Engineer: The target is a transposase IS200-like domain-containing protein from unclassified Candidatus Omnitrophota.

Target sequence: MPRQARQLVDGGYYHIITRGIDRRRLFRYFKDYQFFLEVITKYLSKFKVAILHYCLMSNHVHLLVKVERKDDLPKFMQGILQVYASYFRKKYKSVGFVFQNRYKSRLIDNDNYLIECGRYIERNPLRENIITDLSTYRWSSFLFYAESNKDGIIKNANPLYLELAQTEKQRQEHYRDYVCISRPYEDIIDKALRIN

Starting minibinder: QDFSLDDFFEFLIALFERAENSSRRSRSSRRLLRELRRLDRRAKRRFRRHARSAEERGQYFALLFAFDVFEDFLERQ

Predicted starting complex, target first:
Amino acid sequence: MPRQARQLVDGGYYHIITRGIDRRRLFRYFKDYQFFLEVITKYLSKFKVAILHYCLMSNHVHLLVKVERKDDLPKFMQGILQVYASYFRKKYKSVGFVFQNRYKSRLIDNDNYLIECGRYIERNPLRENIITDLSTYRWSSFLFYAESNKDGIIKNANPLYLELAQTEKQRQEHYRDYVCISRPYEDIIDKALRIN
Amino acid sequence: QDFSLDDFFEFLIALFERAENSSRRSRSSRRLLRELRRLDRRAKRRFRRHARSAEERGQYFALLFAFDVFEDFLERQ
């Protein structure tokens, strides 16, 4: 039985998590990550959904999205996951489910921590110990915010990023410092979200 | 008593550990939600207008995020 979604709202921000069944790797090669992002791009043109932050890990995906029309979120997510699952099954000659149940979504109802949610998402590769420098991870939105890499995914920046400074260069510097500084208690949220 | 941001994180960790050790459908879950909500209100009263540096604002936002995630976790139990 799918969980009954919390009440969807127009213009809401959502933290989205989806993962492979039985902790299965969703992405095995460079082209798998690339294809998932291409599918996202195609579906962004069909629906009023904006990606603010993302991170593709080998066995799960984090998104922070803004959804203009509440009914677009399930359609957007179902579309991208179905297309990727079909690609995965064909490429790897796999049968059965690729993703574990439905995606998880959580409405962000306090704009004060919207940028902190983005920080949490982009630091995932550090918390998983697969990198030591965020600038080396290709499959997150960190490079869009911190290094001006236009990725074709993010069209509108996190609104709190825009408030960091008056110039884009200063916003990048402030954002880089904000995300790269390590803090105590960084694992506490992973425990609550049961990502591991 | 004047609790620090670190104190609030430690209270939250202890609360989470109690939640892991109890039934989701028991009186314990309802009590834990009430405690979490009291901690959340107290932290907001303490720090809402007190963030002076980028580090303090970031930690305060992290605490708010953690409270909301834990509330969602307890409600889904």

Analyst: All structures and outcomes here are computed predictions, with no experimental confirmation.

Engineer: What does A66I do? Binder A66, in helix 3, only grazes target I189.

Analyst: The mutant is predicted to bind far worse, and no reliable pose emerges. A branched side chain probably needs more room than this site offers.

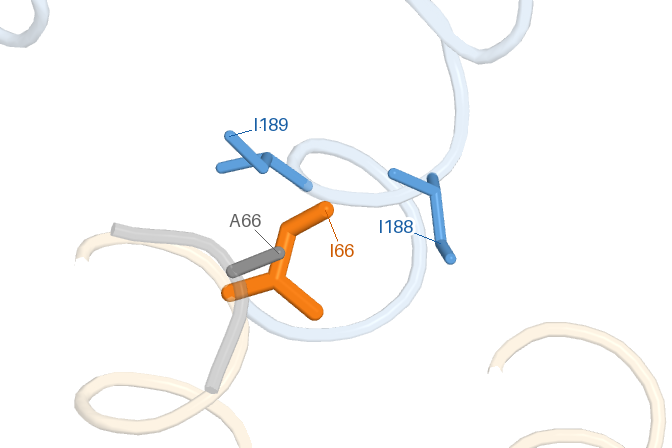
A66I overlaid on the parent's pose near target I188 and I189, with the old side chain gray, the new one orange and target residues blue. Each close-up shows one of several predicted models, with close polar atoms joined by dashes; the text counts only contacts that most of the models share.

Engineer: And A62N, A66D and D68V together? A62 rests on target E116, A66 brushes I189, and D68 hydrogen-bonds to Y113 near the like-charged D109.

Analyst: Predicted binding is greatly reduced, again without a dependable pose. Placing a charge beside I189 or removing the bond to Y113 could be costly, but the effects can't be separated.

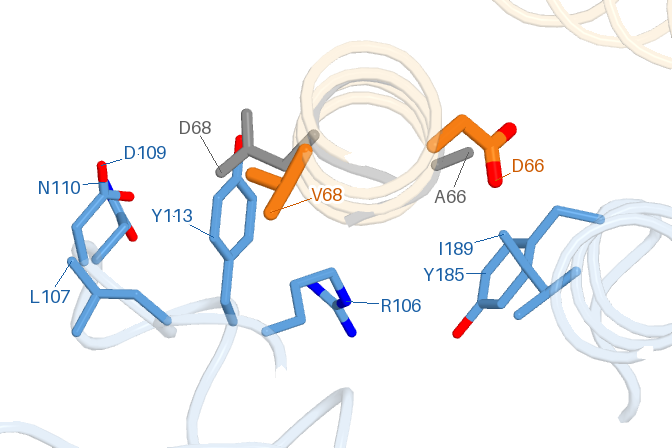
D68V and A66D, with target residues including D109, Y113 and I189.

Engineer: What about L64T, V69L and F70A? L64 lies against target Y113, V69 against I189, A192 and L193, and F70 against I188 and A192.

Analyst: That set is predicted to be deleterious. The pose shifts, T64 hydrogen-bonds to target R106, and L69 loses I189 while its backbone bonds to N196. A70 makes no lasting contact, so lost hydrophobic packing may outweigh the new bonds.

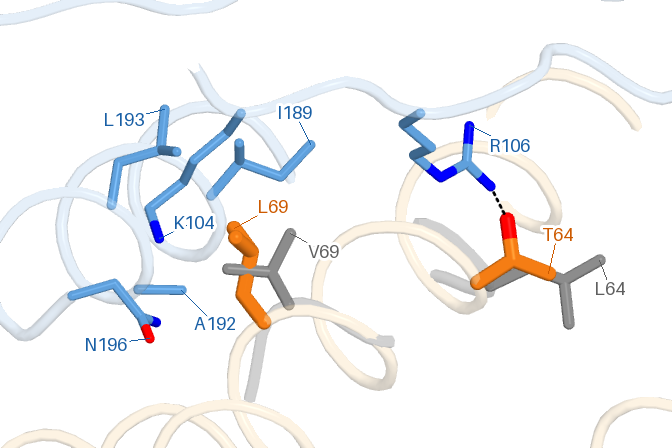
V69L and L64T near target R106, A192, L193 and N196, with the old binder overlaid on the new pose.

Engineer: Suppose F70E comes with E75Y. F70 covers target I188 and A192, while E75 just reaches R6.

Analyst: Predicted binding drops sharply, and the model can't place the binder with confidence. A carboxylate on that nonpolar patch is a plausible cause, though E75Y may contribute.

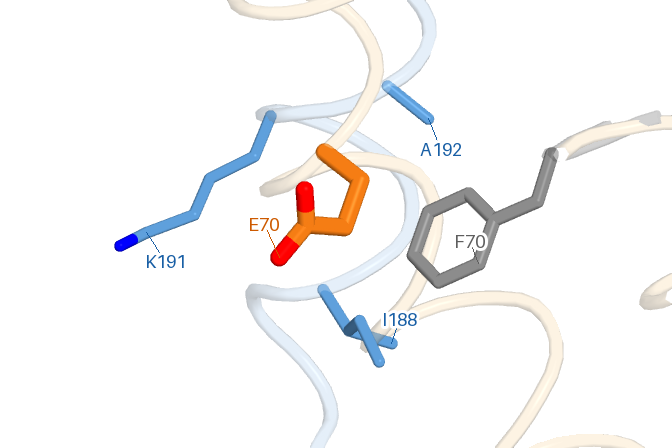
F70E overlaid on the parent's pose, beside target I188, K191 and A192.

Engineer: How does F70M fare, replacing the same ring over target I188 and A192?

Analyst: It is predicted to be about neutral, so the parent stays. M70 keeps I188 but not A192, and binder F16 takes over from L12 on I188. A flexible hydrophobic side chain seems an adequate substitute.

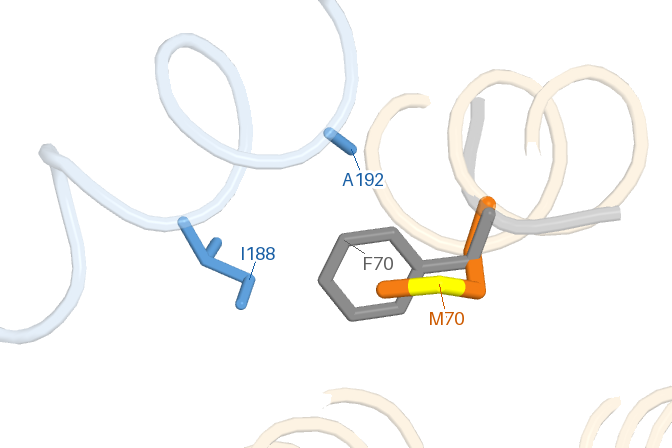
F70M with target I188 and A192.

Engineer: Binder D72 sits against target R106. What happens with D72L?

Analyst: The mutant is predicted to bind worse. L72 still meets R106, but the pose moves and binder E10 and I13, in helix 1, lose target Y185. The aspartate's charge may help position the binder, although it forms no salt bridge in the parent.

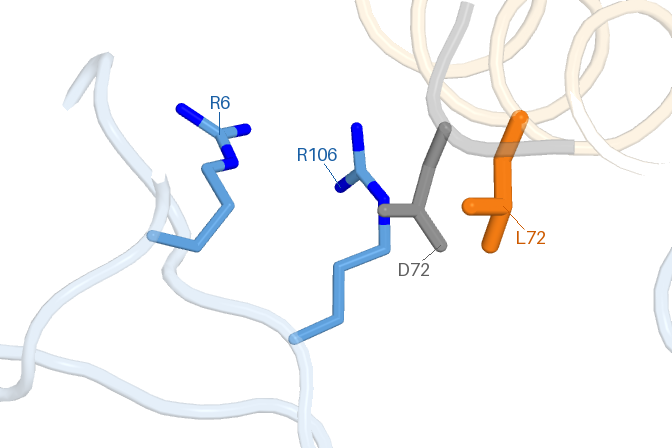
D72L with target R6 and R106.

Engineer: And F65L? Binder F65 nestles among target R106, Y113, E116, C117, Y120 and I189.

Analyst: Predicted binding is much reduced. L65 retains only R106 and Y113, and the binder shifts. Leucine is probably too short to fill the pocket that the ring occupies.

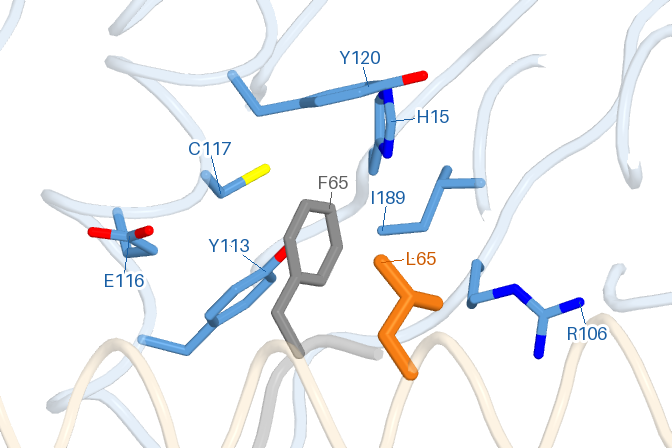
F65L amid target R106, Y113, E116, C117, Y120 and I189.

Engineer: What if L12Y accompanies V69L? L12 contacts target I188, and V69 contacts I189, A192 and L193.

Analyst: The pair is predicted to be deleterious. Y12 hardly reaches I188, while L69 again trades I189 for a backbone bond to N196 in a shifted pose. Both V69L mutants behave alike, which suggests valine fits better, but neither isolates it.

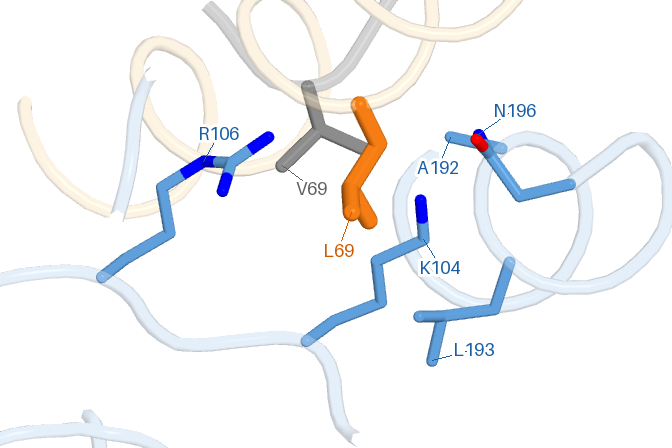
V69L near target A192, L193 and N196, with the old binder overlaid on the new pose.

Engineer: Take A62G, D72W and F73W. A62 leans on target E116, D72 on R106, and F73 skims A192.

Analyst: Predicted binding is essentially unchanged, and the parent is kept. W72 spreads across target R6, K104, R106 and L193, W73 rests on A192, and G62 makes only faint contact. Binder E10 and I13 lose Y185, perhaps cancelling those gains. Position 72 apparently can do without a charge in this setting.

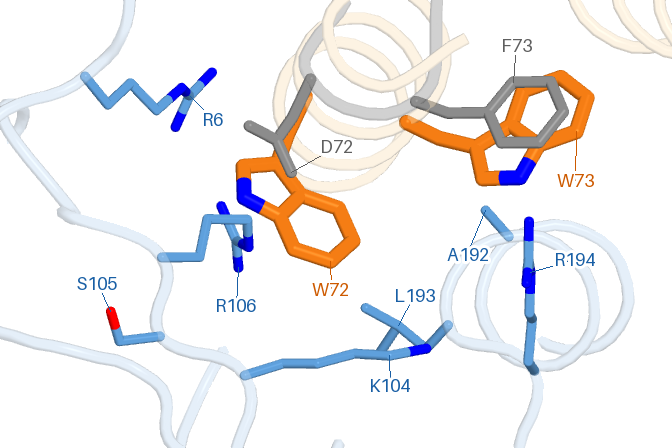
D72W and F73W with target residues including R6, K104, R106, A192 and L193.

Engineer: What of F70Y with Q77M? F70 lies on target I188 and A192, and Q77, at the binder's tip, has no stable contact.

Analyst: This mutant is predicted to bind far worse and has no trustworthy pose. The added hydroxyl may suit that nonpolar site poorly, but Q77M can't be excluded.

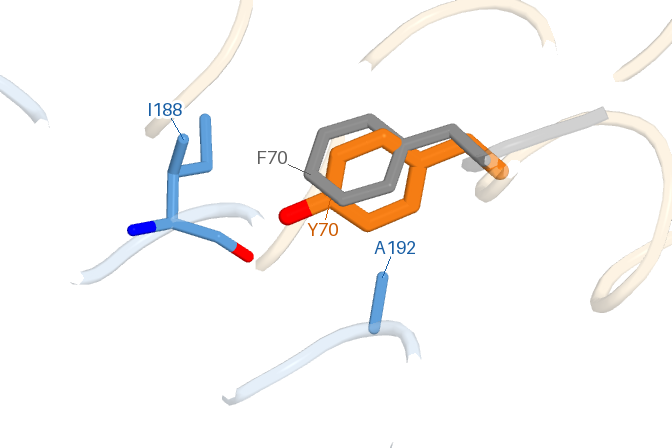
F70Y overlaid on the parent's pose, beside target I188 and A192.

Engineer: How about F9Y and R76M? F9 sits on target Y185, and R76 lightly touches R6.

Analyst: They are predicted to be roughly neutral. Y9 keeps Y185 and adds P184, and M76 meets target Q4. Binder E10 loses its hydrogen bond to Y185, so gains and losses may balance.

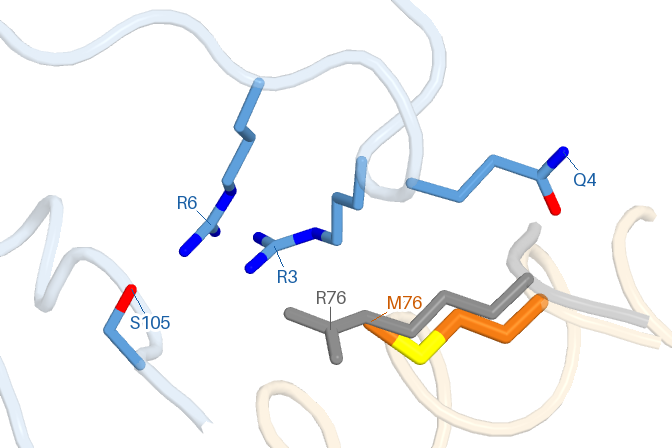
R76M with target R3, Q4, R6 and S105.

Engineer: And F9L with R76N, at those same positions by target Y185 and R6?

Analyst: Predicted binding again hardly changes, leaving the starting design as parent. L9 still covers Y185, while N76 has no consistent partner. Position 9 seems to accept various hydrophobic shapes, and the arginine looks dispensable.

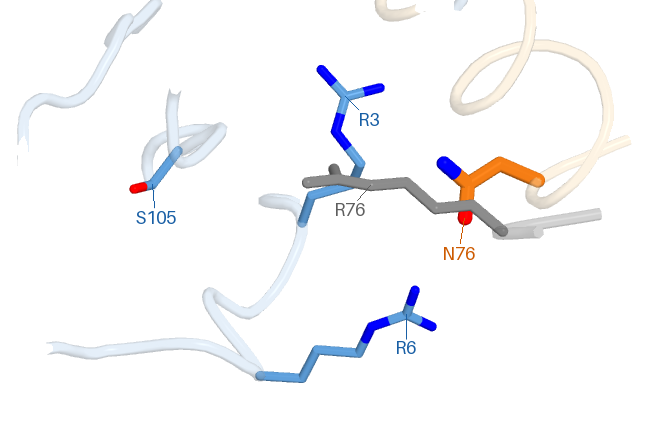
R76N with target R3, R6 and S105.

Engineer: Binder F61 lies against target N112, Y113 and E116. What does F61W do?

Analyst: It is predicted to bind better and becomes the parent. W61 hydrogen-bonds to the backbone of N112 and reaches I115 and Y178. The indole offers a larger surface and an NH donor that phenylalanine lacks, which likely explains the gain.

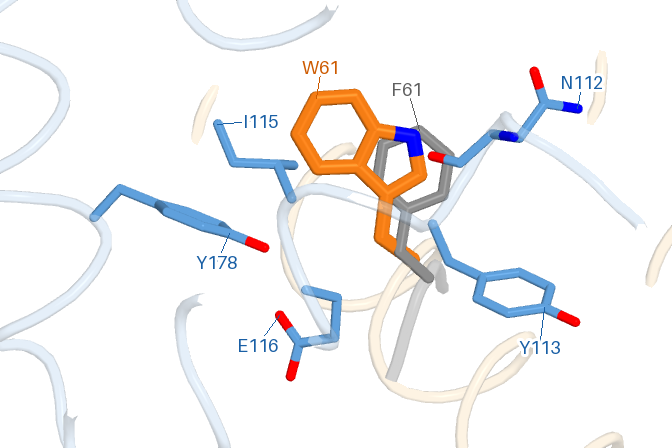
F61W with target N112, Y113, I115, E116 and Y178.

Engineer: What about F16Y and D68N on that parent? F16 touches target I188, K191 and A192. D68 now forms salt bridges with R6 and R106, and still bonds to Y113 close to D109.

Analyst: Predicted binding is improved, and both mutations are carried forward. N68 hydrogen-bonds to R106, Y113 and the backbone of L107. Y16 keeps I188 and K191, and binder E20 gains a salt bridge to target R194. The amide plausibly avoids repulsion from D109 while preserving polar bonds, though F16Y may share the credit.

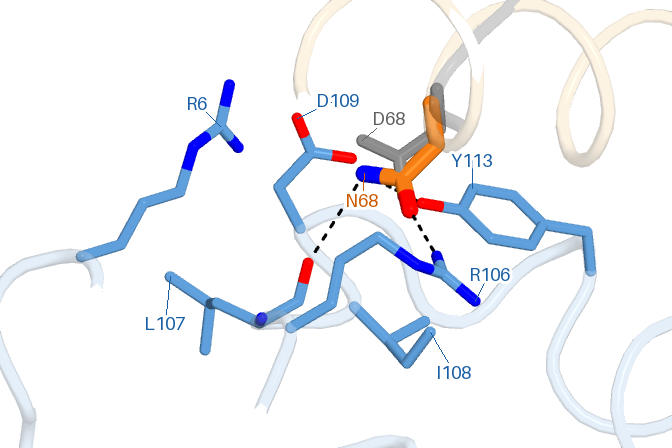
D68N with target residues including R6, R106, L107, D109 and Y113.

Engineer: Then A62E, F73Y and R76N? In this parent, A62 touches target R183, F73 touches A192 and R194, and R76 bonds to the backbone of S105.

Analyst: The combination is predicted to be beneficial and becomes the parent. E62 lies along target E116, R183 and I189, Y73 keeps the old ring's partners, and N76 loses contact. Binder D6 gains a hydrogen bond to Y185, and A66 settles on I189. Added packing may help, but E62 also brings a like charge near E116, so the contacts don't fully explain the result.

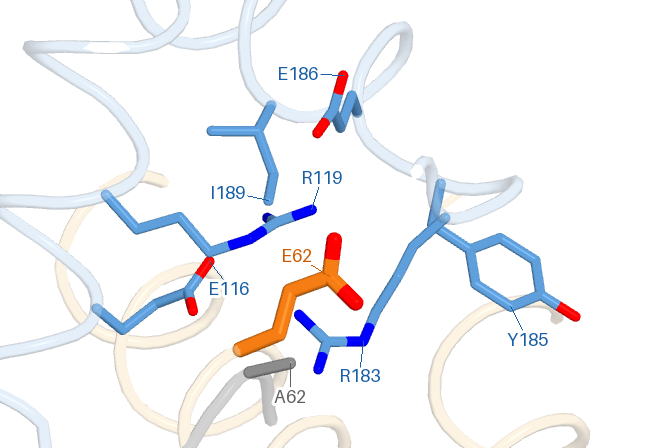
A62E with target residues including E116, R183 and I189.

Engineer: With binder A66 now resting on target I189, what does A66H do?

Analyst: The mutant is predicted to bind worse. H66 touches Y185 and I189 and bonds to the Y185 backbone, but binder V69 loses A192 and Y73 loses R194. The ring may push helix 3 outward, consistent with the earlier replacements for this alanine.

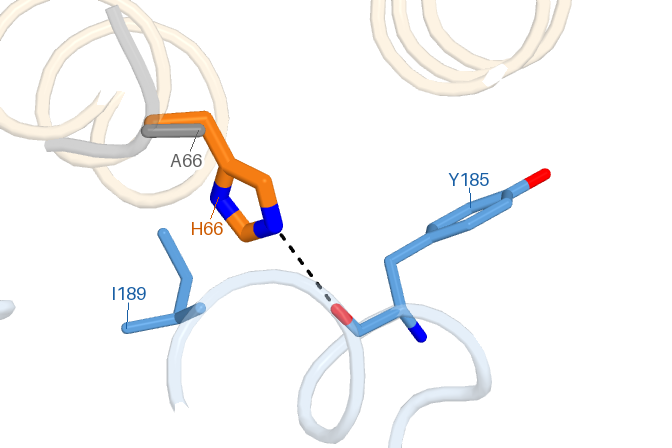
A66H with target Y185 and I189.

Engineer: And Q59W, F65W and V69Y? Q59 grazes target R183 and Y185, F65 fills the pocket between Y113, E116, C117, Y120 and I189, and V69 meets A192 and L193.

Analyst: Predicted binding falls steeply, with no credible pose, so the parent stands. These larger rings probably overcrowd the interface, though no single one can be blamed.

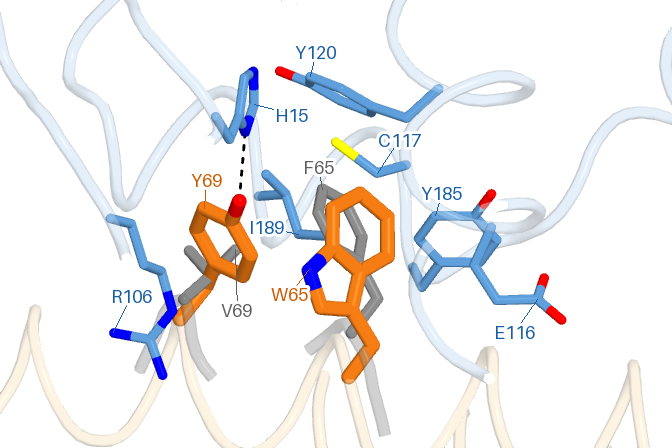
F65W and V69Y with target residues including R106, E116, C117, Y120 and I189.

Engineer: Which design comes out best overall?

Analyst: The one carrying F16Y, F61W, A62E, D68N, F73Y and R76N. It is predicted to bind far better than the start, with a confidently modelled interface.

Final sequence: QDFSLDDFFEFLIALYERAENSSRRSRSSRRLLRELRRLDRRAKRRFRRHARSAEERGQYWELLFAFNVFEDYLENQ

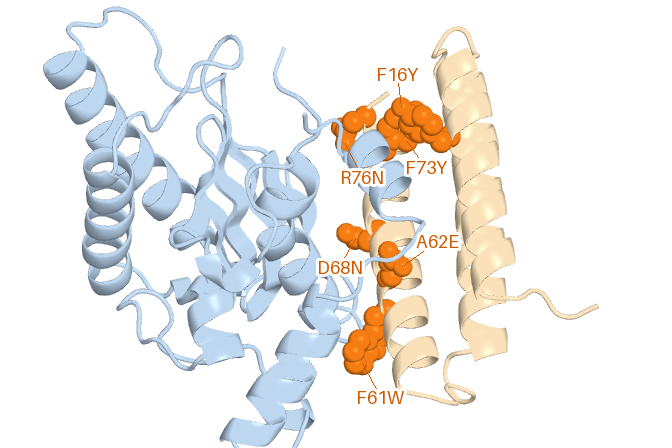
The final complex, with the target pale blue, the binder pale orange and side chains that differ from the start as orange spheres.

Engineer: What does this target want from a binder?

Analyst: The predictions favor a closely fitted helix 3. That means phenylalanine at 65 in the pocket by target C117 and Y120, and tryptophan at 61 reaching N112, I115 and Y178. Position 66 is best left as alanine against I189, and 70 needs a nonpolar side chain, phenylalanine or methionine, over I188. Evidence from combined mutations also favors valine at 69 and a neutral hydrogen-bonding amide at 68, near target R106, Y113 and D109.

In helix 1, binder F9, I13 and Y16 cover target Y185, I188 and K191, flanked by polar contacts from D6 and E20. Positions 9 and 76 appear tolerant.

The predictions argue against bulk at 66, leucine at 65 or 72 and, less certainly, larger residues at 69 or polar groups at 70. Extra contacts seem to pay only when the surrounding packing survives.